Mutating an antibody against an ASCH domain-containing protein

The target is an ASCH domain-containing protein from Gammaproteobacteria: MKRKFSALSIVAPNAMRIAQGTKTLEVRSWQPEHLPLKDLLIVENKTFLNHTGAEELGVAVALVDVESVRIWQPDEVEAACARYWAAGYFAWQLSHVRPIKNQVEVPAKRKIYLIEMDHA

Starting antibody Fv (heavy chain H:, light chain L:, each numbered sequentially; target residues take no prefix): VH: EVQLVESGGGLVKPGGSLRLSCAASGFDFDDYVMHWVRQTPEKRLEWVATIFPVGGTTYFPDSVKGRFTISRDNAKNSLYLQMNSLRAEDTAVYYCARATDWSVEYINFYLDVWGQGTTVTVSS VL: DIVMTQTPLSLSVTPGQPASISCKSSQRLDDPGVPAALNWYLQKPGQSPQLLIYYASNRASGVPDRFSGSGSGTDFTLKISRVEAEDVGVYYCMQALGIQATFGGGTKVEIK

Backbone model:
């Protein structure tokens, strides 16, 4: 049966690092309009989508919740699996990570978007 | 149309200072990591400075660290390079360039828009 | 710093013939599942550099399909299948694995 999900696309390999539990923070220069985000679908894609309307085929790899968002701190670089810290970014605290075993191809789009996907 | 236009180049003596400006148009400037890249008289390209959007975190190579400052004014869509304690080896054409903004987890980027450049000559 | 070695230094090509430019890095430019952080630029006479190829093999918008990029790890190649007069200039590779981008020394392409 199909369900609608809020989705967030993340370029490889960091989407799988979320699914594996090693990446516990997602870092963005923007934050969600509403919290908490429940059942946020993590979509892994290959290229950065850097213009309005950009999309490519991705793979649904995990469901997460985002309970809180805070100003990203320099001592949180490892938790984000980041290479560099920069001021002006928000850390999205990820929780309740549920990896998807039967990975399904879905569209990868910018920001938070809606998709329909079969999920048992 | 996306454009970057540099200005402020000129002739300056060693030990002097110069401020370069870069005017951006046609895109949401405050979403992008911005760079300065210079081209030496020998035609070698060298990265010079990086500034992140909001918050203004900056990075420099050792060759200019402590002498150069990069800044931006997002309200004016403007990028600046303050160059102090100039040396003859700083003689170059200076370009501002836009990087695609990847997440801070991956700073794999390409410079998709370059300005026309402004020439800095440091000589006695 | 990641050292980029570009060969040859110059090419003189008969119009319509192929050209190939090599770029080698002192360390890997790819991670598992991540496109290689290797880009190619062309600087035509009197102009600023312009993007040709990003992430080893992707053509930038408006770049003719006679340009192609390939390679992985430390070894990368730019090919022009049939050189035209408008392709004259200096070609640079650039690594951008992190913020500290470094460039190859350039390859000058001329028509003979």
């Amino acid at each position: 049966m199909k369900r609608k999900f809020s989705a967030l696309s993340i370029v490889a390999p960091n989407a799988m690092r979320i699914a594996q539990g090693t990446k516990t923070l997602e870092v963005r220069s923007w934050q969600p309009e509403h919290l908490p985000l429940k059942d946020l679908l993590i979509v892994e894609n290959k290229t950065f989508l850097n213009h309005t309307g950009a999309e490519e085929l991705g793979v649904a790899v995990a469901l997460v919740d985002v309970e809180s968002v805070r100003i990203w701190q320099p001592d949180e670089v490892e938790a984000a699996c980041a290479r560099y810290w920069a001021a002006g970014y928000f850390a999205w605290q990820l929780s309740h990570v549920r990896p998807i075993k039967n990975q399904v191809e879905v569209p990868a789009k910018r920001k938070i978007y809606l998709i329909e996907m079969d999920h048992a | 149309e996306v454009q970057l236009v540099e200005s402020g180049g000129g002739l300056v003596k060693p030990g002097g200072s110069l401020r370069l400006s870069c005017a951006a148009s046609g895109f949401d400037f405050d979403d992008y990591v911005m760079h300065w890249v210079r081209q030496t008289p020998e035609k070698r390209l060298e990265w010079v400075a990086t500034i992140f959007p909001v918050g203004g975190t900056t990075y420099f190579p050792d060759s200019v660290k402590g002498r150069f400052t990069i800044s931006r004014d997002n309200a004016k869509n403007s990028l600046y390079l303050q160059m102090n304690s100039l040396r003859a080896e700083d003689t170059a054409v200076y370009y501002c360039a836009r990087a695609t903004d990847w997440s801070v987890e991956y700073i794999n980027f390409y410079l998709d828009v370059w300005g026309q450049g402004t020439t800095v000559t440091v000589s006695s | 710093d990641i050292v980029m070695t570009q060969t040859p230094l110059s090419l003189s090509v008969t119009p319509g013939q192929p050209a190939s430019i090599s770029c080698k890095s002192s360390q890997r430019l790819d991670d598992p599942g991540v496109p290689a952080a290797l880009n190619w630029y062309l600087q035509k006479p009197g102009q600023s550099p312009q993007l040709l190829i990003y992430y080893a093999s992707n053509r930038a918008s408006g770049v003719p399909d006679r340009f192609s990029g390939s390679g992985s790890g430390t070894d990368f190649t730019l090919k022009i299948s049939r050189v035209e007069a408008e392709d004259v200039g200096v070609y640079y590779c650039m690594q951008a694995l992190g913020i500290q981008a470094t460039f190859g020394g350039g390859t000058k392409v001329e028509i003979k």

All structures and binding changes here are computed predictions, not laboratory measurements.

Problem 1. H:F52 rests on target A86 and Y89, and H:V54 on G88; H:Y32 grazes N50, and H:D101 grazes F48. Do H:Y32F, H:F52H, H:V54S and H:D101G together weaken or strengthen binding?

Solution. They greatly strengthen predicted binding, and this mutant becomes the parent. The antibody shifts: H:F32 meets N50 and R110, while H:H52 lies against Y84 and Y89, hydrogen-bonding to the latter. A polar ring may suit these tyrosines, though no mutation can be credited alone.

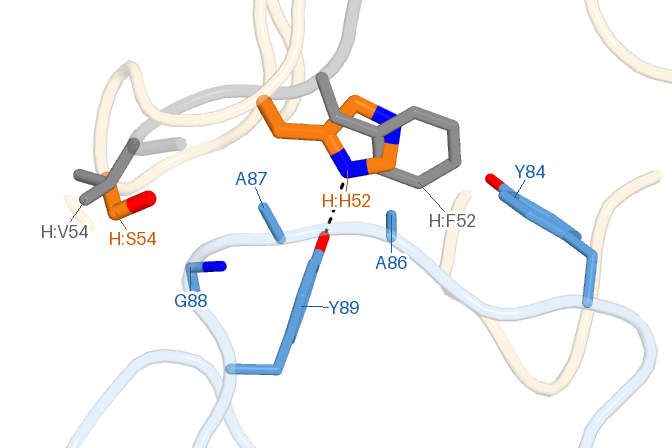
H:F52H and H:V54S near target Y84, G88 and Y89, with old side chains gray, new ones orange and target residues blue. Throughout, dashed lines are the polar contacts of just the one model drawn; some don't hold up in repeat predictions, and the text doesn't count them.

Problem 2. H:D31 hydrogen-bonds to S29 and salt-bridges R110; H:Y106 touches F48 and hydrogen-bonds to N14 and the V11 backbone. Does H:D31N with H:Y106N outperform the parent?

Solution. No, it is predicted to underperform badly. H:N31 only hydrogen-bonds to R110, and H:N106 hardly reaches the target. Losing both charge and ring probably hurts.

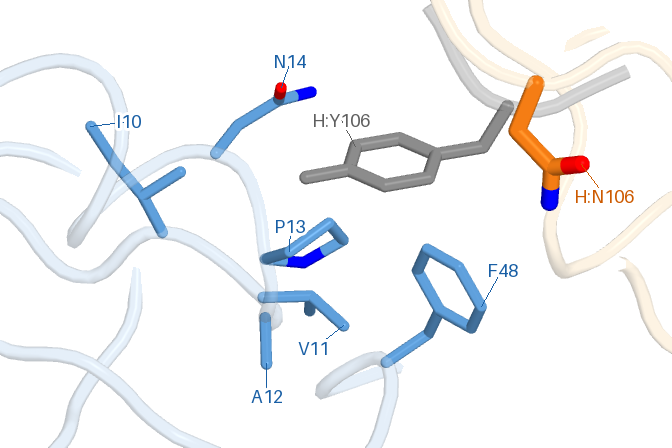
H:Y106N near target V11, N14 and F48.

Problem 3. H:G101 brushes F48, and H:S103 brushes Y84. Is H:G101H with H:S103Y a gain, loss or wash?

Solution. A large predicted loss. Both new rings contact F48, and H:Y103 hydrogen-bonds to R28, but H:T100 loses F48 and H:D31 loses S29. The added bulk may displace neighbors.

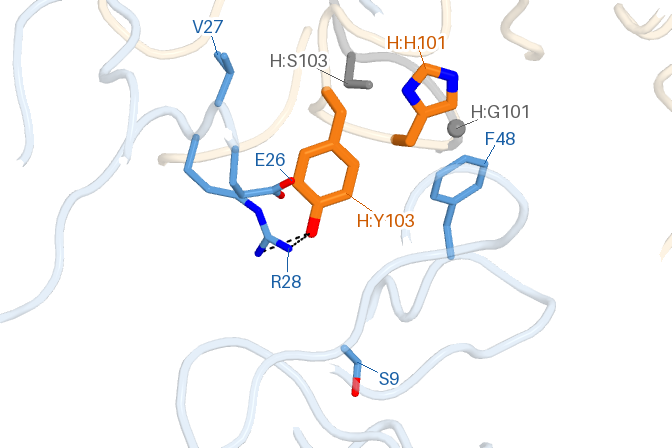
H:G101H and H:S103Y near target R28 and F48.

Problem 4. H:F32 contacts N50 and R110, H:T57 contacts A86 and A87, H:S103 grazes Y84, and H:V104 nestles among V27, W72, Y84 and Y89. Do H:F32Y, H:T57Y, H:S103R and H:V104A give the target a stronger partner?

Solution. No, a far weaker one is predicted. No reliable bound structure emerges, so contacts cannot explain why.

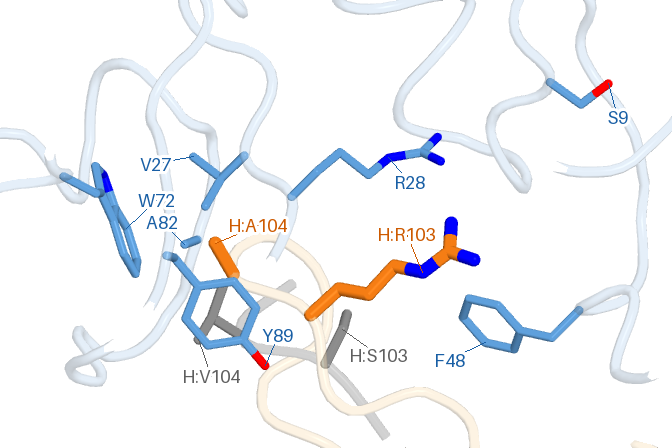
H:V104A and H:S103R near target V27, W72 and Y89.

Problem 5. H:Y59 skims Y84 and A86, and H:T100 leans on F48. Is binding worse or better with H:Y59F and H:T100S?

Solution. Much worse, as modelled. H:F59 meets Y84 and H:S100 hydrogen-bonds to N50, but H:G26 loses its hydrogen bonds to T52, and H:D30 its salt bridge to K111. These exchanges do not clearly explain so large a drop.

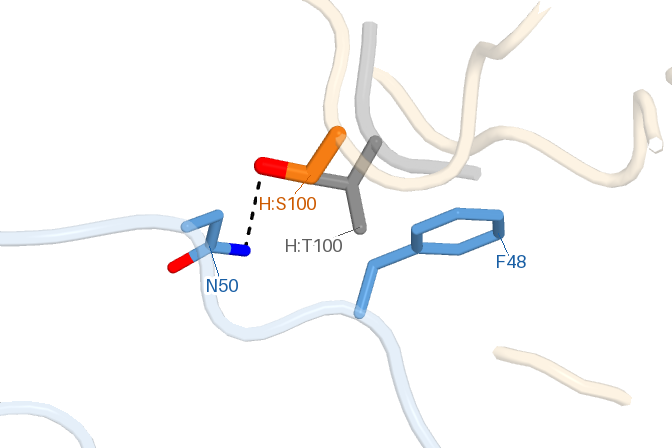
H:T100S near target F48 and N50.

Problem 6. H:H52 hydrogen-bonds to Y89, H:W102 to Y84, and H:Y106 to V11 and N14; H:T100 touches F48. Do H:H52A, H:T100S, H:W102F and H:Y106S weaken or strengthen the association?

Solution. They sharply weaken the predicted association. The antibody's placement is uncertain, so blaming the four smaller side chains for lost packing is only a guess.

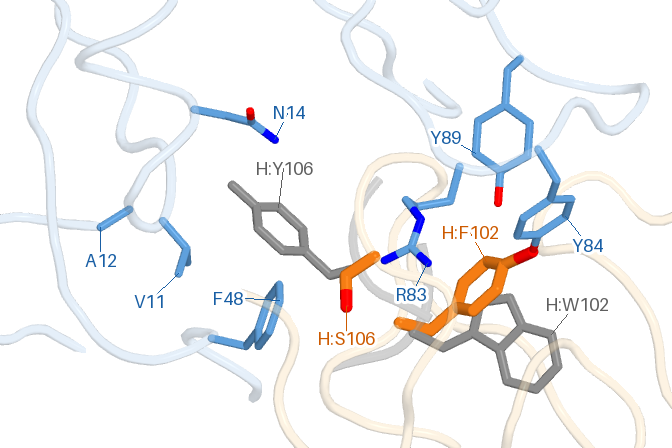
H:Y106S and H:W102F near target N14, F48 and Y84.

Problem 7. H:T100 sits against F48, and H:I107 against R83 and Y84. Does H:T100I with H:I107Y outperform the parent?

Solution. No, its computed binding falls far short. H:I100 contacts F48 and N50, while H:Y107 keeps R83 but loses Y84. These larger side chains may fit less well.

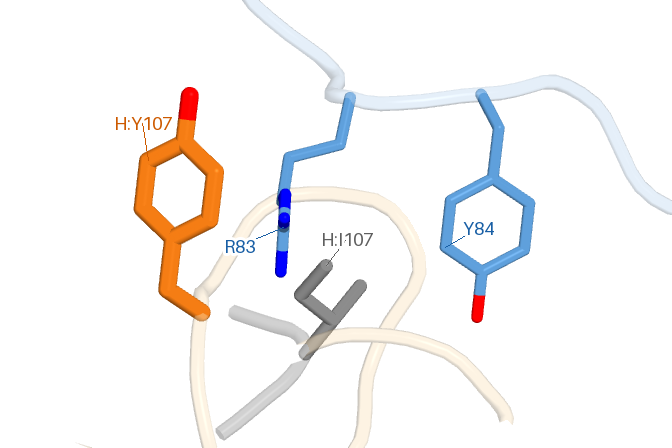
H:I107Y near target R83 and Y84.

Problem 8. H:F27 skims N50 through T52, H:D31 pairs with R110, and H:H52 and H:V104 both contact Y84 and Y89. Are H:F27H, H:D31E, H:H52Y and H:V104E together a gain, loss or wash?

Solution. A heavy predicted loss, without a trustworthy structure. Burying glutamate's charge in valine's hydrophobic pocket is one plausible cause.

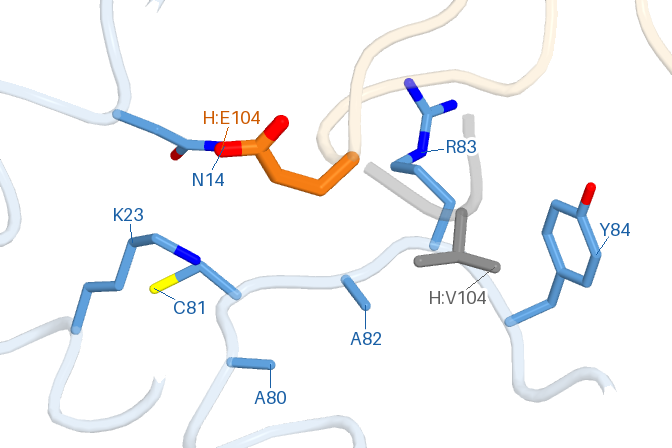
H:V104E, overlaid on the parent's pose, near target K23, A82 and Y84.

Problem 9. H:H52 touches Y84 and hydrogen-bonds to Y89; H:T57 touches A86 and hydrogen-bonds to the A87 backbone. Do H:H52F and H:T57S make a stronger partner?

Solution. No, a much weaker one is expected. H:F52 contacts A86 and Y89 without hydrogen bonding, and H:S57 keeps only the A87 bond. H:W102 and H:V104 also lose Y84, suggesting that histidine helps organize this patch.

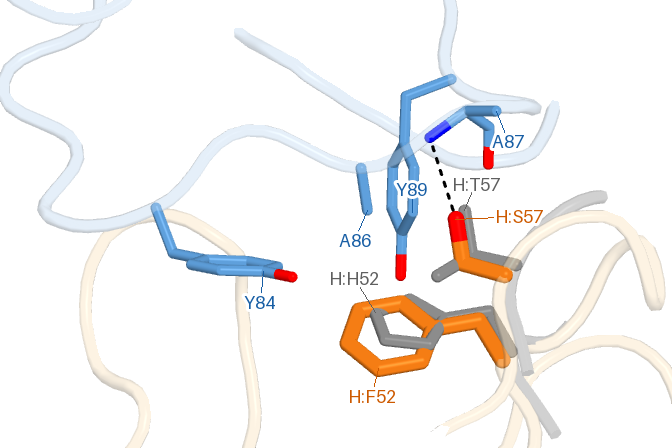
H:H52F and H:T57S near target Y84, A87 and Y89.

Problem 10. H:F27 grazes N50 through T52, H:V104 occupies the W72 pocket, H:Y106 contacts V11, N14 and F48, and H:I107 contacts R83 and Y84. Is binding worse or better with H:F27Y, H:V104A, H:Y106I and H:I107T?

Solution. Worse, by prediction. H:Y27 stays peripheral, H:A104 loses Y84 and Y89, H:I106 retains only F48, and H:T107 only Y84. Thinner packing along the third heavy-chain loop is the likely cost.

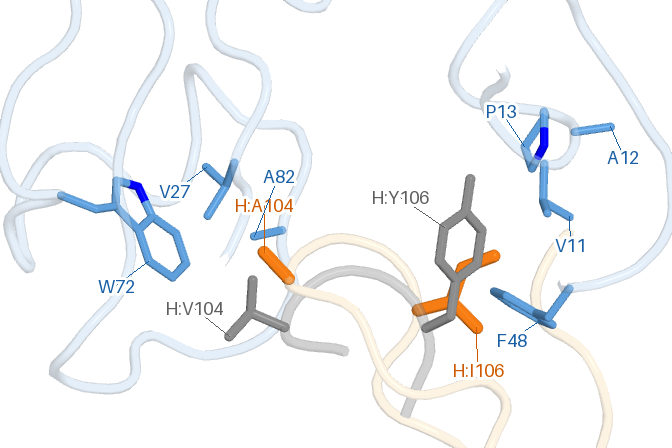
H:V104A and H:Y106I near target V27, F48 and W72.

Problem 11. H:S103 lightly touches Y84, while H:Y106 hydrogen-bonds to V11 and N14. Do H:S103P and H:Y106L weaken or strengthen binding?

Solution. They weaken modelled binding. Neither new residue keeps a lasting contact, and H:H52, H:S54 and H:T57 all lose packing. Proline's rigid backbone may reshape the loop and disturb its neighbors.

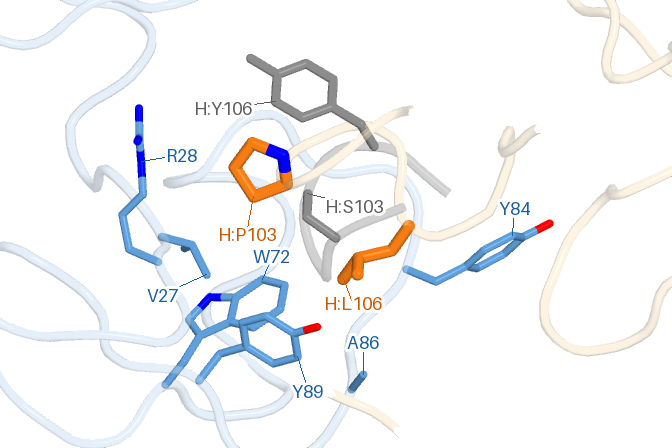
H:Y106L and H:S103P, with the parent overlaid on the mutant's pose, near target W72, Y84 and Y89.

Problem 12. H:F27 brushes N50 through T52, H:D30 pairs with K111, H:F32 contacts N50 and R110, and H:V104 sits in the W72 pocket. Does a mutant carrying H:F27K, H:D30E, H:F32E and H:V104W outperform the parent?

Solution. No, it is expected to underperform greatly. H:W104 additionally reaches A82 and A86, but the other new residues disengage, and H:D31 trades R110 for K111. Disrupting the first heavy-chain loop may outweigh the extra packing.

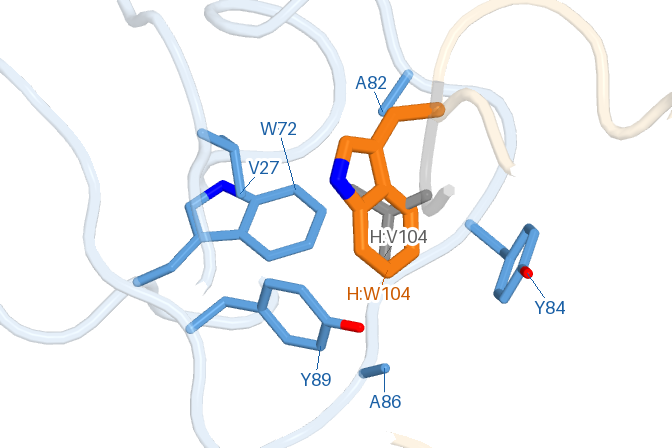
H:V104W near target V27, W72, Y84 and Y89.

Problem 13. H:H52 hydrogen-bonds to Y89 and H:W102 to Y84; H:G56 grazes A87, and H:G101 grazes F48. Taking H:H52A, H:G56L, H:G101D and H:W102F together: gain, loss or wash?

Solution. A large computed loss. With no dependable complex to inspect, the responsible mutation cannot be identified.

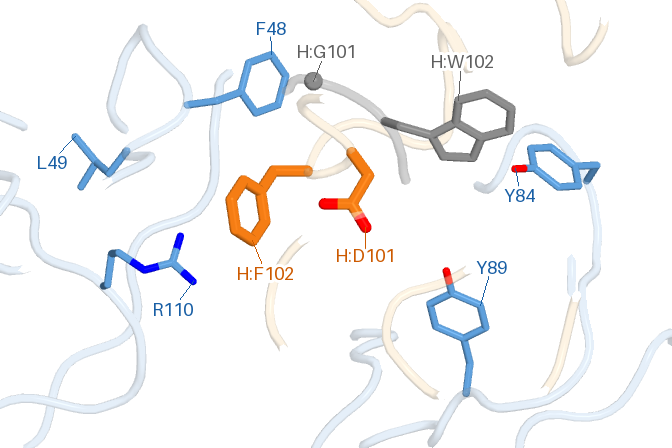
H:W102F and H:G101D, overlaid on the parent's pose, near target F48 and Y84.

Problem 14. H:D30 salt-bridges K111, and H:F32 rests on N50 and R110. Do H:D30T and H:F32P give the target a stronger partner?

Solution. No, a weaker one is predicted. H:T30 merely skims S29, H:P32 makes no stable contact, and H:D31 loses S29. Removing the ring and constraining the backbone may unseat this loop.

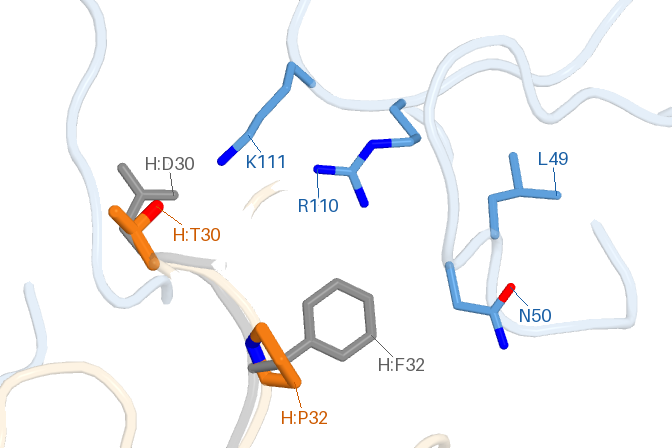
H:F32P and H:D30T near target N50, R110 and K111.

Problem 15. H:D28 salt-bridges R110, H:H52 hydrogen-bonds to Y89, H:E105 engages K23 and N14, and L:Q100 has no consistent contact. Is binding worse or better with H:D28T, H:H52F, H:E105D and L:Q100L?

Solution. Far worse in the prediction, which leaves the binding arrangement unresolved. Removing one acid, shortening another and losing histidine could each contribute.

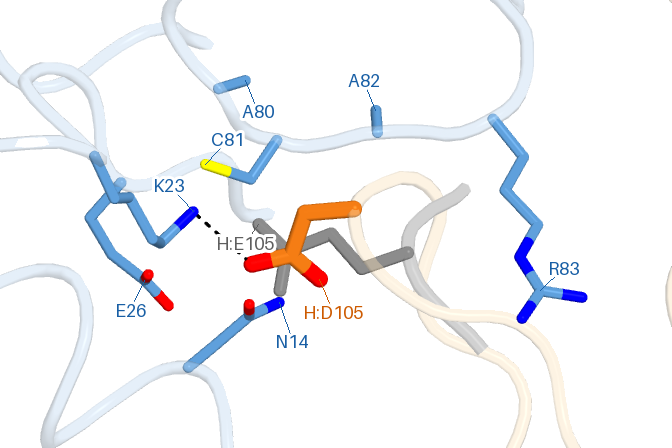
H:E105D near target N14, K23 and E26.

Problem 16. H:T57 contacts A86 and A87, H:T100 touches F48, H:S103 brushes Y84, and H:Y106 contacts V11, N14 and F48. Do H:T57S, H:T100S, H:S103T and H:Y106S weaken or strengthen the association?

Solution. Neither: predicted binding is about the same, and the parent stays. H:S106 gives up tyrosine's contacts, but H:T103 meets F48 and hydrogen-bonds through its backbone to Y84, while H:S100 bonds to N50. These gains may compensate, so the tyrosine appears replaceable in some settings.

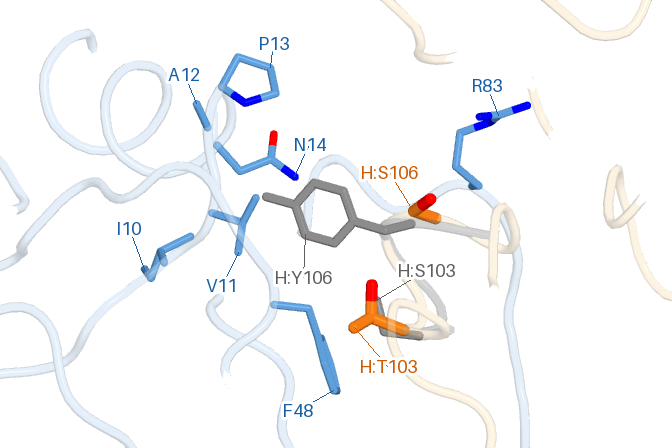
H:Y106S and H:S103T near target V11, N14 and F48.

Problem 17. H:G56 just reaches A87, and H:W102 hydrogen-bonds to Y84. Does H:G56L with H:W102F outperform the parent?

Solution. Yes, it outperforms in predicted binding and becomes the parent. H:L56 covers A87 and G88, H:F102 only grazes Y84, and H:E105 regains a hydrogen bond to the V27 backbone. Leucine's added packing plausibly helps, though neither mutation is tested alone. Both appear in Problem 13, which suggests that H:H52A, H:G101D or both drive that loss.

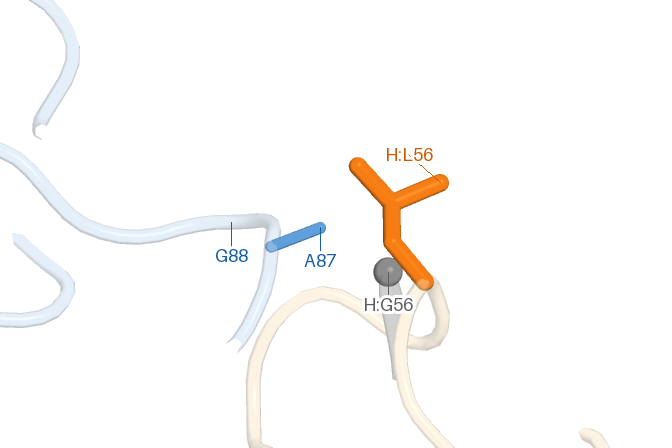
H:G56L near target A87 and G88.

The best design carries H:Y32F, H:F52H, H:V54S, H:G56L, H:D101G and H:W102F, and is predicted to bind far better than the start, with a confidently modelled interface: VH: EVQLVESGGGLVKPGGSLRLSCAASGFDFDDFVMHWVRQTPEKRLEWVATIHPSGLTTYFPDSVKGRFTISRDNAKNSLYLQMNSLRAEDTAVYYCARATGFSVEYINFYLDVWGQGTTVTVSS VL: DIVMTQTPLSLSVTPGQPASISCKSSQRLDDPGVPAALNWYLQKPGQSPQLLIYYASNRASGVPDRFSGSGSGTDFTLKISRVEAEDVGVYYCMQALGIQATFGGGTKVEIK

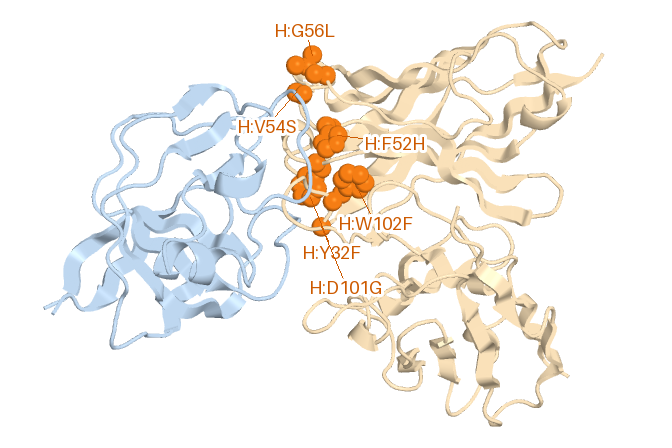
The final complex, with the target pale blue, the binder pale orange and side chains that differ from the start as orange spheres.

The predictions favor an interface carried by the heavy chain. Around target W72, Y84 and Y89, they favor a hydrogen-bonding ring at H:H52 and a compact hydrophobic side chain at H:V104, with H:L56 and H:T57 covering A86 through G88. Acidic H:D28 and H:D31 pair with R110, and H:E105 with K23, whereas the H:D30 bridge to K111 appears dispensable. Aromatic H:F32 suits N50 and R110, and H:Y106 suits V11, N14 and F48, unless other contacts compensate.

Most mutations come in groups, so the warnings are tentative: avoid replacing H:H52, charging or shrinking H:V104, crowding F48 with large rings, and putting proline at H:F32 or H:S103.